Target, a YozE SAM-like domain-containing protein from Clostridium: MNRIILVDEKTTFRQWIVKSYLDNNPRGDLARDVLKDVNFPNTHDYSEMVDYLRYKKACKEAMDVFRSSYRTFAKLKGLD

Starting binder, a nanobody (VHH): EVQLVESGGGLVQAGGSLRLSCVASGITINNYLLAWYRQPPGNERDWVATIRNTNTLYADSVKGRFTVSRDNAKNTLYLQMNSLEPEDTATYYCWDFNNDIWGQGTLVTVSS

Backbone model:
Amino acid sequence: MNRIILVDEKTTFRQWIVKSYLDNNPRGDLARDVLKDVNFPNTHDYSEMVDYLRYKKACKEAMDVFRSSYRTFAKLKGLD
Amino acid sequence: EVQLVESGGGLVQAGGSLRLSCVASGITINNYLLAWYRQPPGNERDWVATIRNTNTLYADSVKGRFTVSRDNAKNTLYLQMNSLEPEDTATYYCWDFNNDIWGQGTLVTVSS
Repeated sequence: MNRIILVDEKTTFRQWIVKSYLDNNPRGDLARDVLKDVNFPNTHDYSEMVDYLRYKKACKEAMDVFRSSYRTFAKLKGLD
Repeated sequence: EVQLVESGGGLVQAGGSLRLSCVASGITINNYLLAWYRQPPGNERDWVATIRNTNTLYADSVKGRFTVSRDNAKNTLYLQMNSLEPEDTATYYCWDFNNDIWGQGTLVTVSS
């Protein structure tokens, strides 16, 4: 096997993060917030999601959790 | 074509029960993350319940009264609603997070 692909190329961050909805940690908190917010962008565009979170006035801690979670997501898609 | 079709809505008296169904076609829902949402008249859609495999999570407003389940053989998601209250009046939608699709909705009206 030349590589392991853990996340489908078509999977968006929204689709990926909501799978953590039972985790008892900050990523799980973000997952539950995204699950409850039907307007969270379903997009491949990182900047669009950052802009949305700033529009919703996400605190520094929530933004940090988003950035960390996105970094993990990107690695699992083989983007980094 | 992937479709979700909700059914089972109707008029019910407060304290009553209904079971909603969401039948999927064009996909097999096994292992999918699925959810129920509801839209009260004149309001935004609110999350109700989520299921993946046997793991469930409920909104506080329905916890203990509603049960989400699935029947993989029938490719169907269910919402059992007990002890219904007028505040549960809404159009209920199922959502498939894997394909990011909604059904057309089924109306539940709870009268006092």

The site combines the target's helical residues R14, Q15, V18, K19, R32, L35 and K36 with loop residues Y21, L22, V38, N39, F40 and N42. The nanobody's CDR1 and CDR2 gather around target Y21, its CDR3 reaches from target Q15 to N42, and its framework covers target L35, K36 and V38. Numbering runs sequentially along each chain, without an antibody scheme.

All structures and binding effects here are computed, not measured. Mutations are always in the binder, and each variant is compared with the parent sequence, the best design up to that point.

## Variant 1

Q: What does L33->A + W95->M + D100->E do to the starting design?

A: It is inferior by the score and is dropped. In the parent, binder L33 rests against target V18, K19 and Y21, W95 against target R14 and V38, and D100 hydrogen-bonds to target N42. The variant cannot be placed reliably, so its contacts are unknown. Shrinking two hydrophobic side chains may remove too much packing.

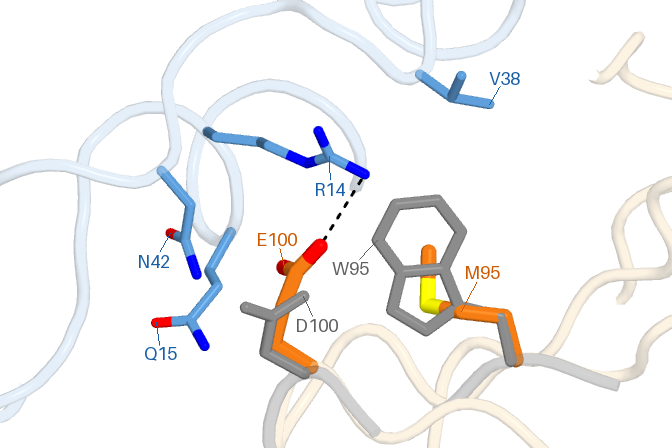
D100->E and W95->M near target R14, Q15, V38 and N42, with old side chains gray, new ones orange and target residues blue. Each close-up shows one of several predicted models, with close polar atoms joined by dashes; the text follows the consensus of the predictions, so the two can differ.

## Variant 2

Q: How does N55->Q + N98->E fare?

A: The modelled interface improves, and this becomes the parent sequence. In CDR2, Q55 keeps the backbone hydrogen bond to target Y21 and the contact with L22. In CDR3, E98 keeps the backbone bond to target Q15 and adds a salt bridge with K19. That charge pair plausibly helps, though the two mutations are not separated.

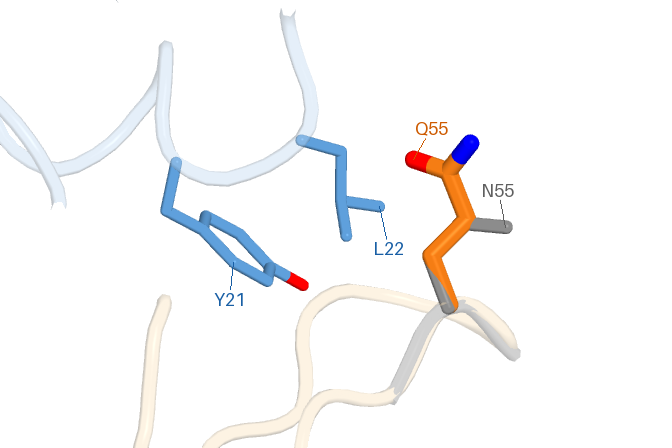
N55->Q beside target Y21 and L22.

## Variant 3

Q: What follows from T56->N + F97->W?

A: The variant is inferior by the score. Binder position 56 only grazes the target with either residue. W97 still covers target V18 and L35 and now reaches R14, but its backbone bond to Q15 is gone, and binder W95 loses contact with R14. The larger ring may be pushing CDR3 out of position.

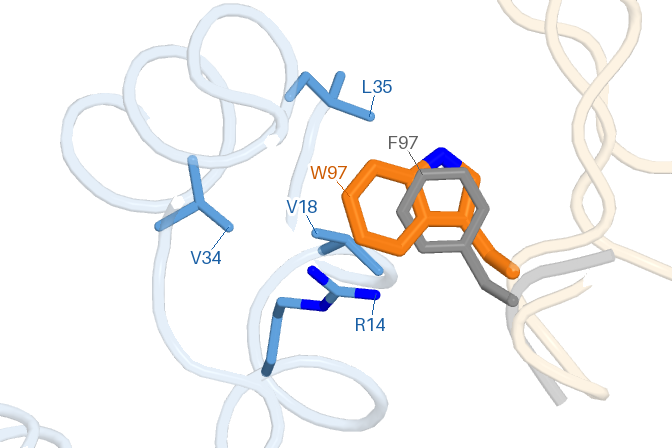
F97->W among target R14, V18, V34 and L35.

## Variant 4

Q: What happens with L33->R + R52->P?

A: The modelled interface deteriorates sharply, leaving no trustworthy binding geometry. Both original residues lie against target K19 and Y21, and R52 also bonds to Y21 through its backbone. Arginine at 33 would bring positive charge to a largely nonpolar patch beside a lysine, while proline restricts the backbone and lacks an amide hydrogen. Either could be responsible.

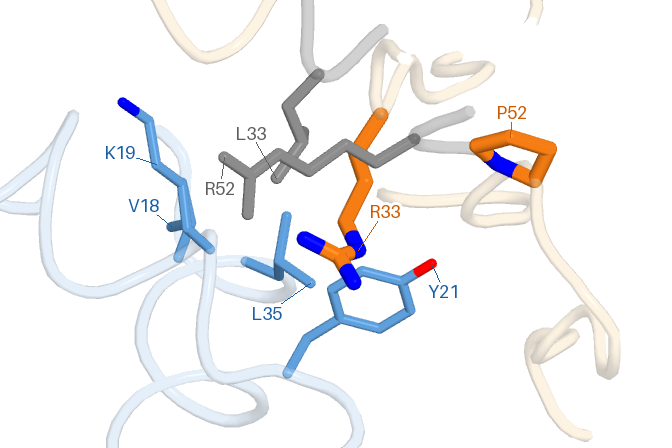
L33->R and R52->P near target V18, K19, Y21 and L35.

## Variant 5

Q: How does CDR3 respond to F97->N + E98->D + D100->N?

A: The result is far superior by the score and becomes the parent sequence. N97 gives up phenylalanine's packing on target V18 and L35, but keeps the backbone bond to Q15, rests against that residue and adds a hydrogen bond to its main chain. D98 preserves the salt bridge with target K19. N100 retains the bond to target N42 while losing a salt bridge that D100 makes with R14 in the parent.

Elsewhere, binder E44 gains a hydrogen bond to target N39, and W95 loses its packing on target R14. A closer polar fit around Q15 may outweigh these losses, although no mutation is tested alone.

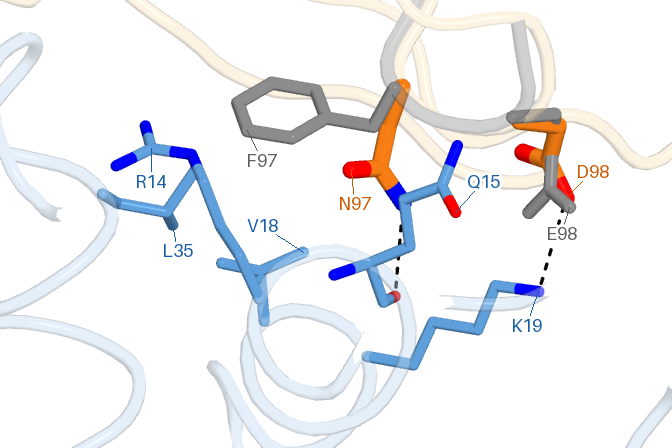
F97->N and E98->D with target R14, Q15, V18, K19 and L35.

## Variant 6

Q: What is the effect of R52->K + L57->N in CDR2?

A: The variant is far inferior by the score. R52 lies along target K19 and Y21, despite sharing the lysine's charge, and makes a backbone bond to Y21, whereas K52 hardly reaches Y21. The polar N57 keeps target Y21 but loses leucine's contacts with L22 and R32. Thinner packing at both positions is the likely cost.

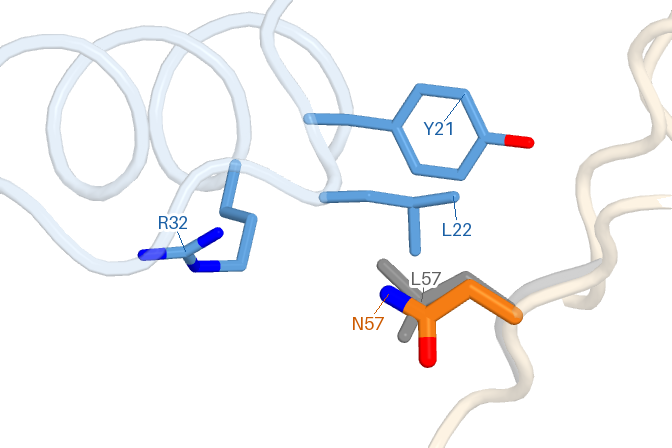
L57->N beside target Y21, L22 and R32.

## Variant 7

Q: Where does Q55->V + N99->T + N100->H lead?

A: The modelled interface deteriorates greatly. V55 keeps glutamine's contacts with target Y21 and L22, and position 99 remains at the fringe of target Q15. H100 trades the hydrogen bond to target N42 for packing on R14 and N42, while binder L57 slips off target L22. These modest shifts do not clearly explain so large a drop.

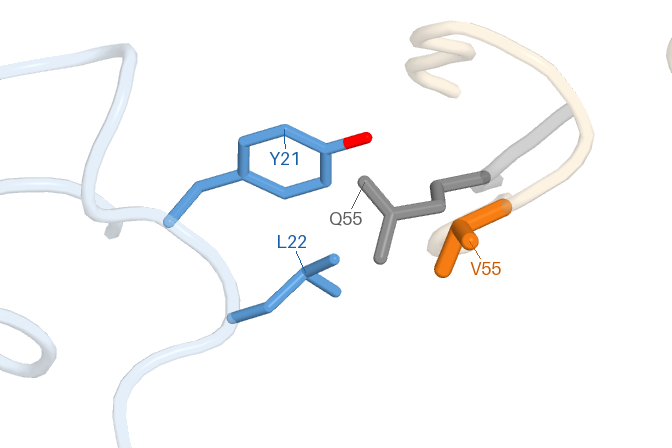
Q55->V beside target Y21 and L22.

## Variant 8

Q: How does L33->Y + N100->L compare with the parent sequence?

A: It is far inferior by the score, and no dependable complex emerges. Tyrosine may be too bulky for leucine's place against target V18, K19 and Y21. A leucine side chain at 100 also cannot reproduce asparagine's hydrogen bond to target N42.

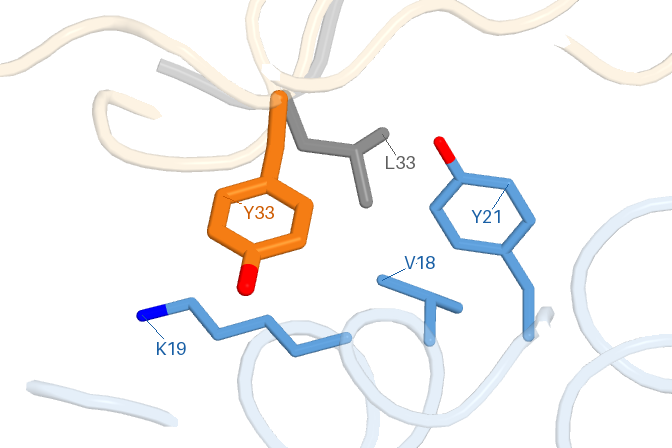
L33->Y near target V18, K19 and Y21.

## Variant 9

Q: What comes of L33->M + D98->W?

A: The modelled interface deteriorates markedly. M33 touches the same target residues as leucine: V18, K19 and Y21. W98 only brushes target Q15 and K19, losing both the backbone bond and the salt bridge. Its bulk may keep the CDR3 backbone away from Q15, though methionine could also fit less well.

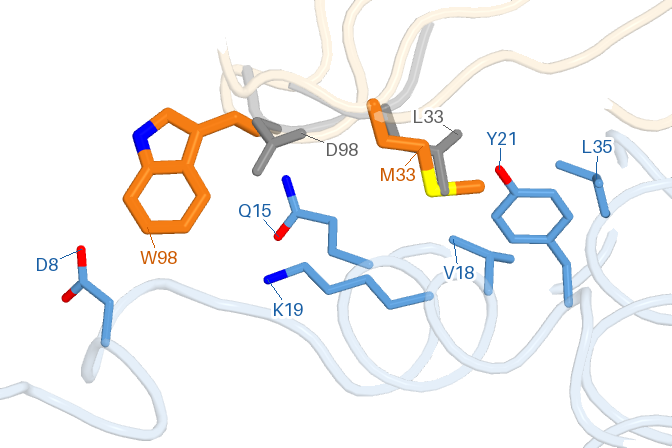
L33->M and D98->W with target D8, Q15, V18, K19, Y21 and L35.

## Variant 10

Q: What does R52->W + Q55->K do?

A: The two designs are about level by the score, and the parent sequence stays. W52 keeps the packing on target K19 and Y21 and the backbone bond to Y21, while removing the positive charge near K19. K55 makes the same contacts as glutamine. Preserved packing and backbone bonds may explain the tie, or opposite effects may cancel.

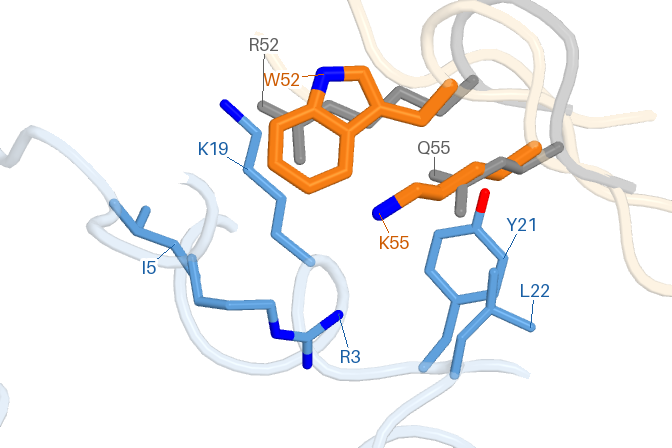
R52->W and Q55->K with target R3, I5, K19, Y21 and L22.

## Variant 11

Q: How does L33->I + R52->D turn out?

A: It is far inferior by the score. I33 keeps leucine's partners. D52 holds on to target Y21 but loses the packing on K19 and forms no salt bridge with it. Binder N97 gains contact with target V18, and binder E44 loses its bond to target N39. Reach at 52 may matter more than charge, although isoleucine's branching could contribute.

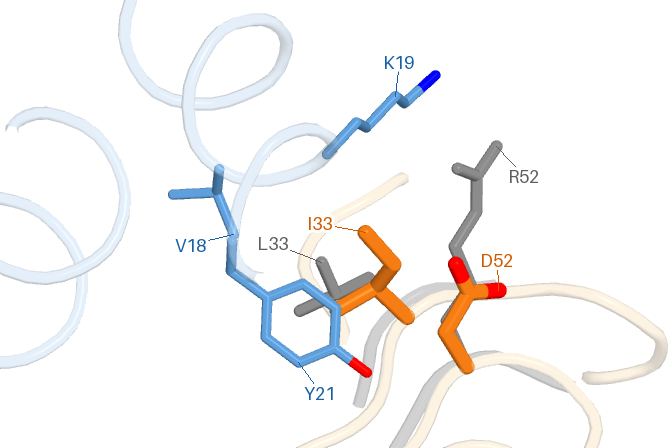
L33->I and R52->D beside target V18, K19 and Y21.

## Variant 12

Q: What changes with T50->F + Q55->M?

A: The modelled interface deteriorates substantially. T50 in CDR2 sits against target Y21, whereas F50 meets target L35 instead. M55 keeps glutamine's contacts. Elsewhere, binder R52 loses its backbone bond to target Y21, L57 leaves target L22, and R45 leaves target V38. Such scattered losses suggest that the large ring shifts the nanobody's seating.

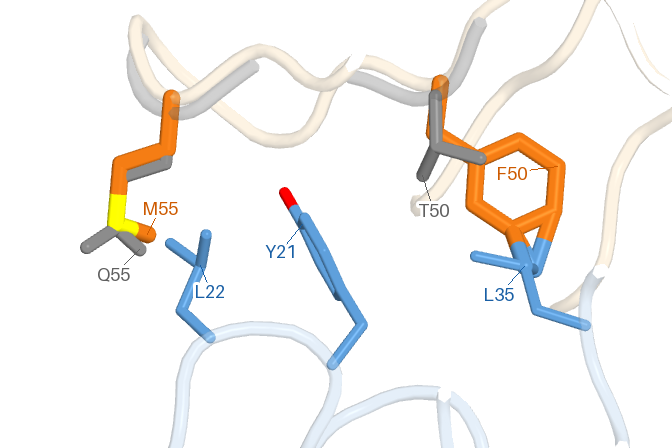
Q55->M and T50->F with target Y21, L22 and L35.

## Variant 13

Q: What results from R52->Y + Q55->N + N97->F?

A: The variant is far inferior by the score. Y52 and N55 preserve the packing and backbone bonds at their positions. F97 regains target V18 and L35 but gives up asparagine's packing and extra bond at Q15. Binder E44 and L57 also lose target N39 and L22, respectively. This fits a preference for asparagine at 97 without isolating it.

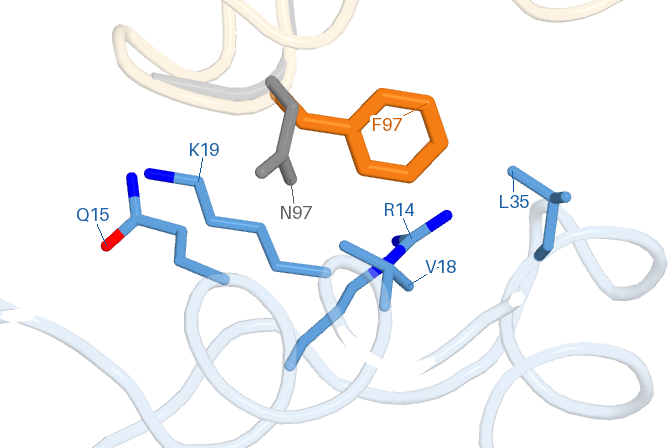
N97->F among target R14, Q15, V18, K19 and L35.

## Variant 14

Q: How does the interface take T50->M + L57->T?

A: The modelled interface deteriorates steeply. M50 keeps target Y21 and adds L35, but the shorter T57 loses target L22 and R32, retaining only Y21. Binder R52 loses its backbone bond to target Y21, as it does with F50, suggesting that larger residues at 50 disturb CDR2.

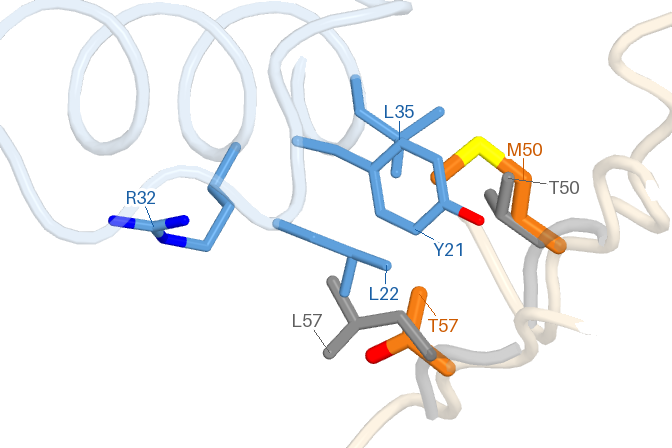
T50->M and L57->T with target Y21, L22, R32 and L35.

## Variant 15

Q: What is the outcome of L57->Y + N97->D?

A: It is far inferior by the score. Y57 keeps target Y21 and R32 but exchanges L22 for L35. D97 gains a salt bridge with target K19, and binder R52 no longer holds its charge near that lysine. However, D97 loses the side-chain bond to the main chain of target Q15, which asparagine's amide can donate and a carboxylate cannot. The better charge pairing apparently fails to offset the losses.

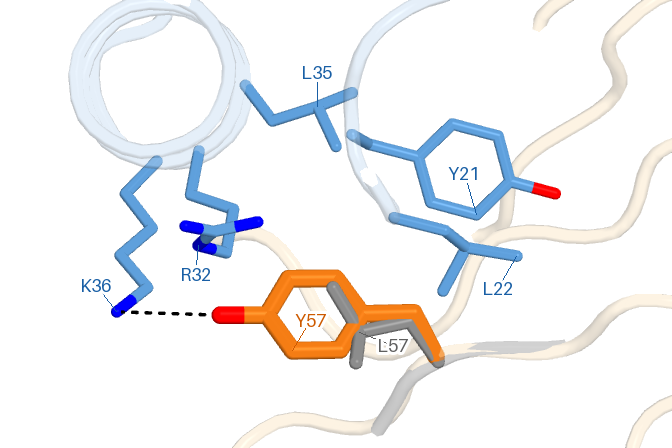
L57->Y with target Y21, L22, R32, L35 and K36.

## Variant 16

Q: What does L33->Y + W95->D bring?

A: The modelled interface deteriorates severely, and the binder's placement is uncertain. W95 only skims target R14 and L35 in this parent, but tryptophan may support CDR3 in a way aspartate cannot. Both variants carrying Y33 lack a reliable placement, which points toward crowding at target V18, K19 and Y21.

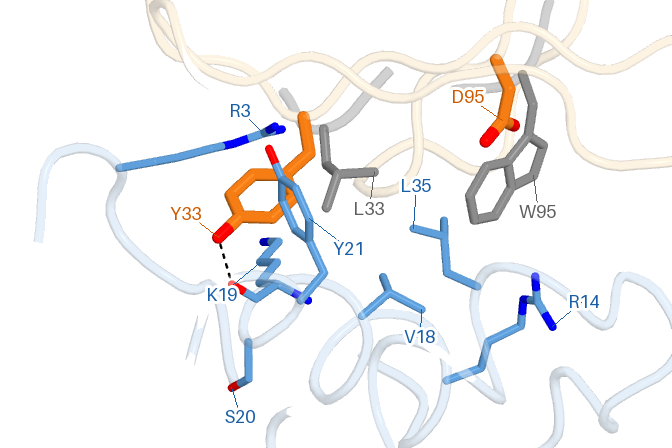
L33->Y and W95->D with target R3, R14, V18, K19, S20, Y21 and L35.

## Variant 17

Q: How does D98->S + N100->Y perform?

A: It is superior by the score and becomes the parent sequence. S98 keeps the backbone bond to target Q15 but gives up the K19 salt bridge. Y100 replaces the hydrogen bond to target N42 with packing on R14 and N42, and binder E44 loses its bond to target N39. The broad ring may repay these losses. Yet H100 touches the same residues in a much poorer variant, so those contacts alone do not explain the gain.

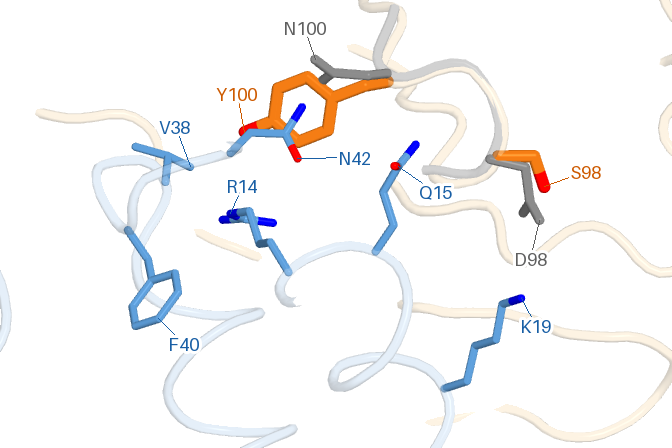
N100->Y and D98->S with target R14, Q15, K19, V38, F40 and N42.

## The resulting design

Variant 17 is the best overall, far superior to the start by the score, with a confidently predicted interface. Relative to the start, it carries N55->Q + F97->N + N98->S + D100->Y.

Final sequence: EVQLVESGGGLVQAGGSLRLSCVASGITINNYLLAWYRQPPGNERDWVATIRNTQTLYADSVKGRFTVSRDNAKNTLYLQMNSLEPEDTATYYCWDNSNYIWGQGTLVTVSS

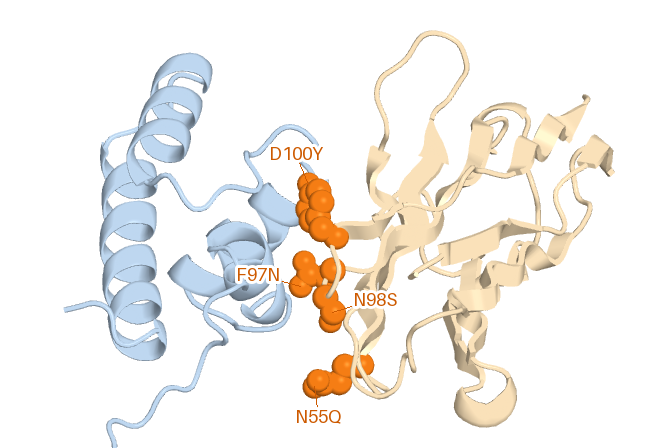
The final complex, with the target pale blue, the binder pale orange and side chains that differ from the start as orange spheres.

## What the target wants

Because mutations always come in groups, these preferences are inferences. Around target V18, K19, Y21 and L22, the predictions favor leucine at binder 33 and 57, a small residue such as threonine at 50, and a side chain at 52, such as arginine or tryptophan, that lies along K19 and Y21. Position 55 keeps its backbone bond with every residue tried, and glutamine is the one retained.

In CDR3, the predictions favor asparagine at 97 to bond with the main chain of target Q15, a modest polar residue at 98 that preserves its own backbone bond, and tyrosine at 100 against target R14 and N42. A salt bridge to target K19 appears dispensable. Binder framework residues Y37, R45, W47 and W102, never mutated here, complete the interface over target L35, K36 and V38.

The predictions argue against replacing binder L33, L57 or W95, adding bulk at 50, 97 or 98, and putting proline, lysine or aspartate at 52. They favor preserving the packing and backbone bonds around target Y21 and Q15 over adding charge pairs.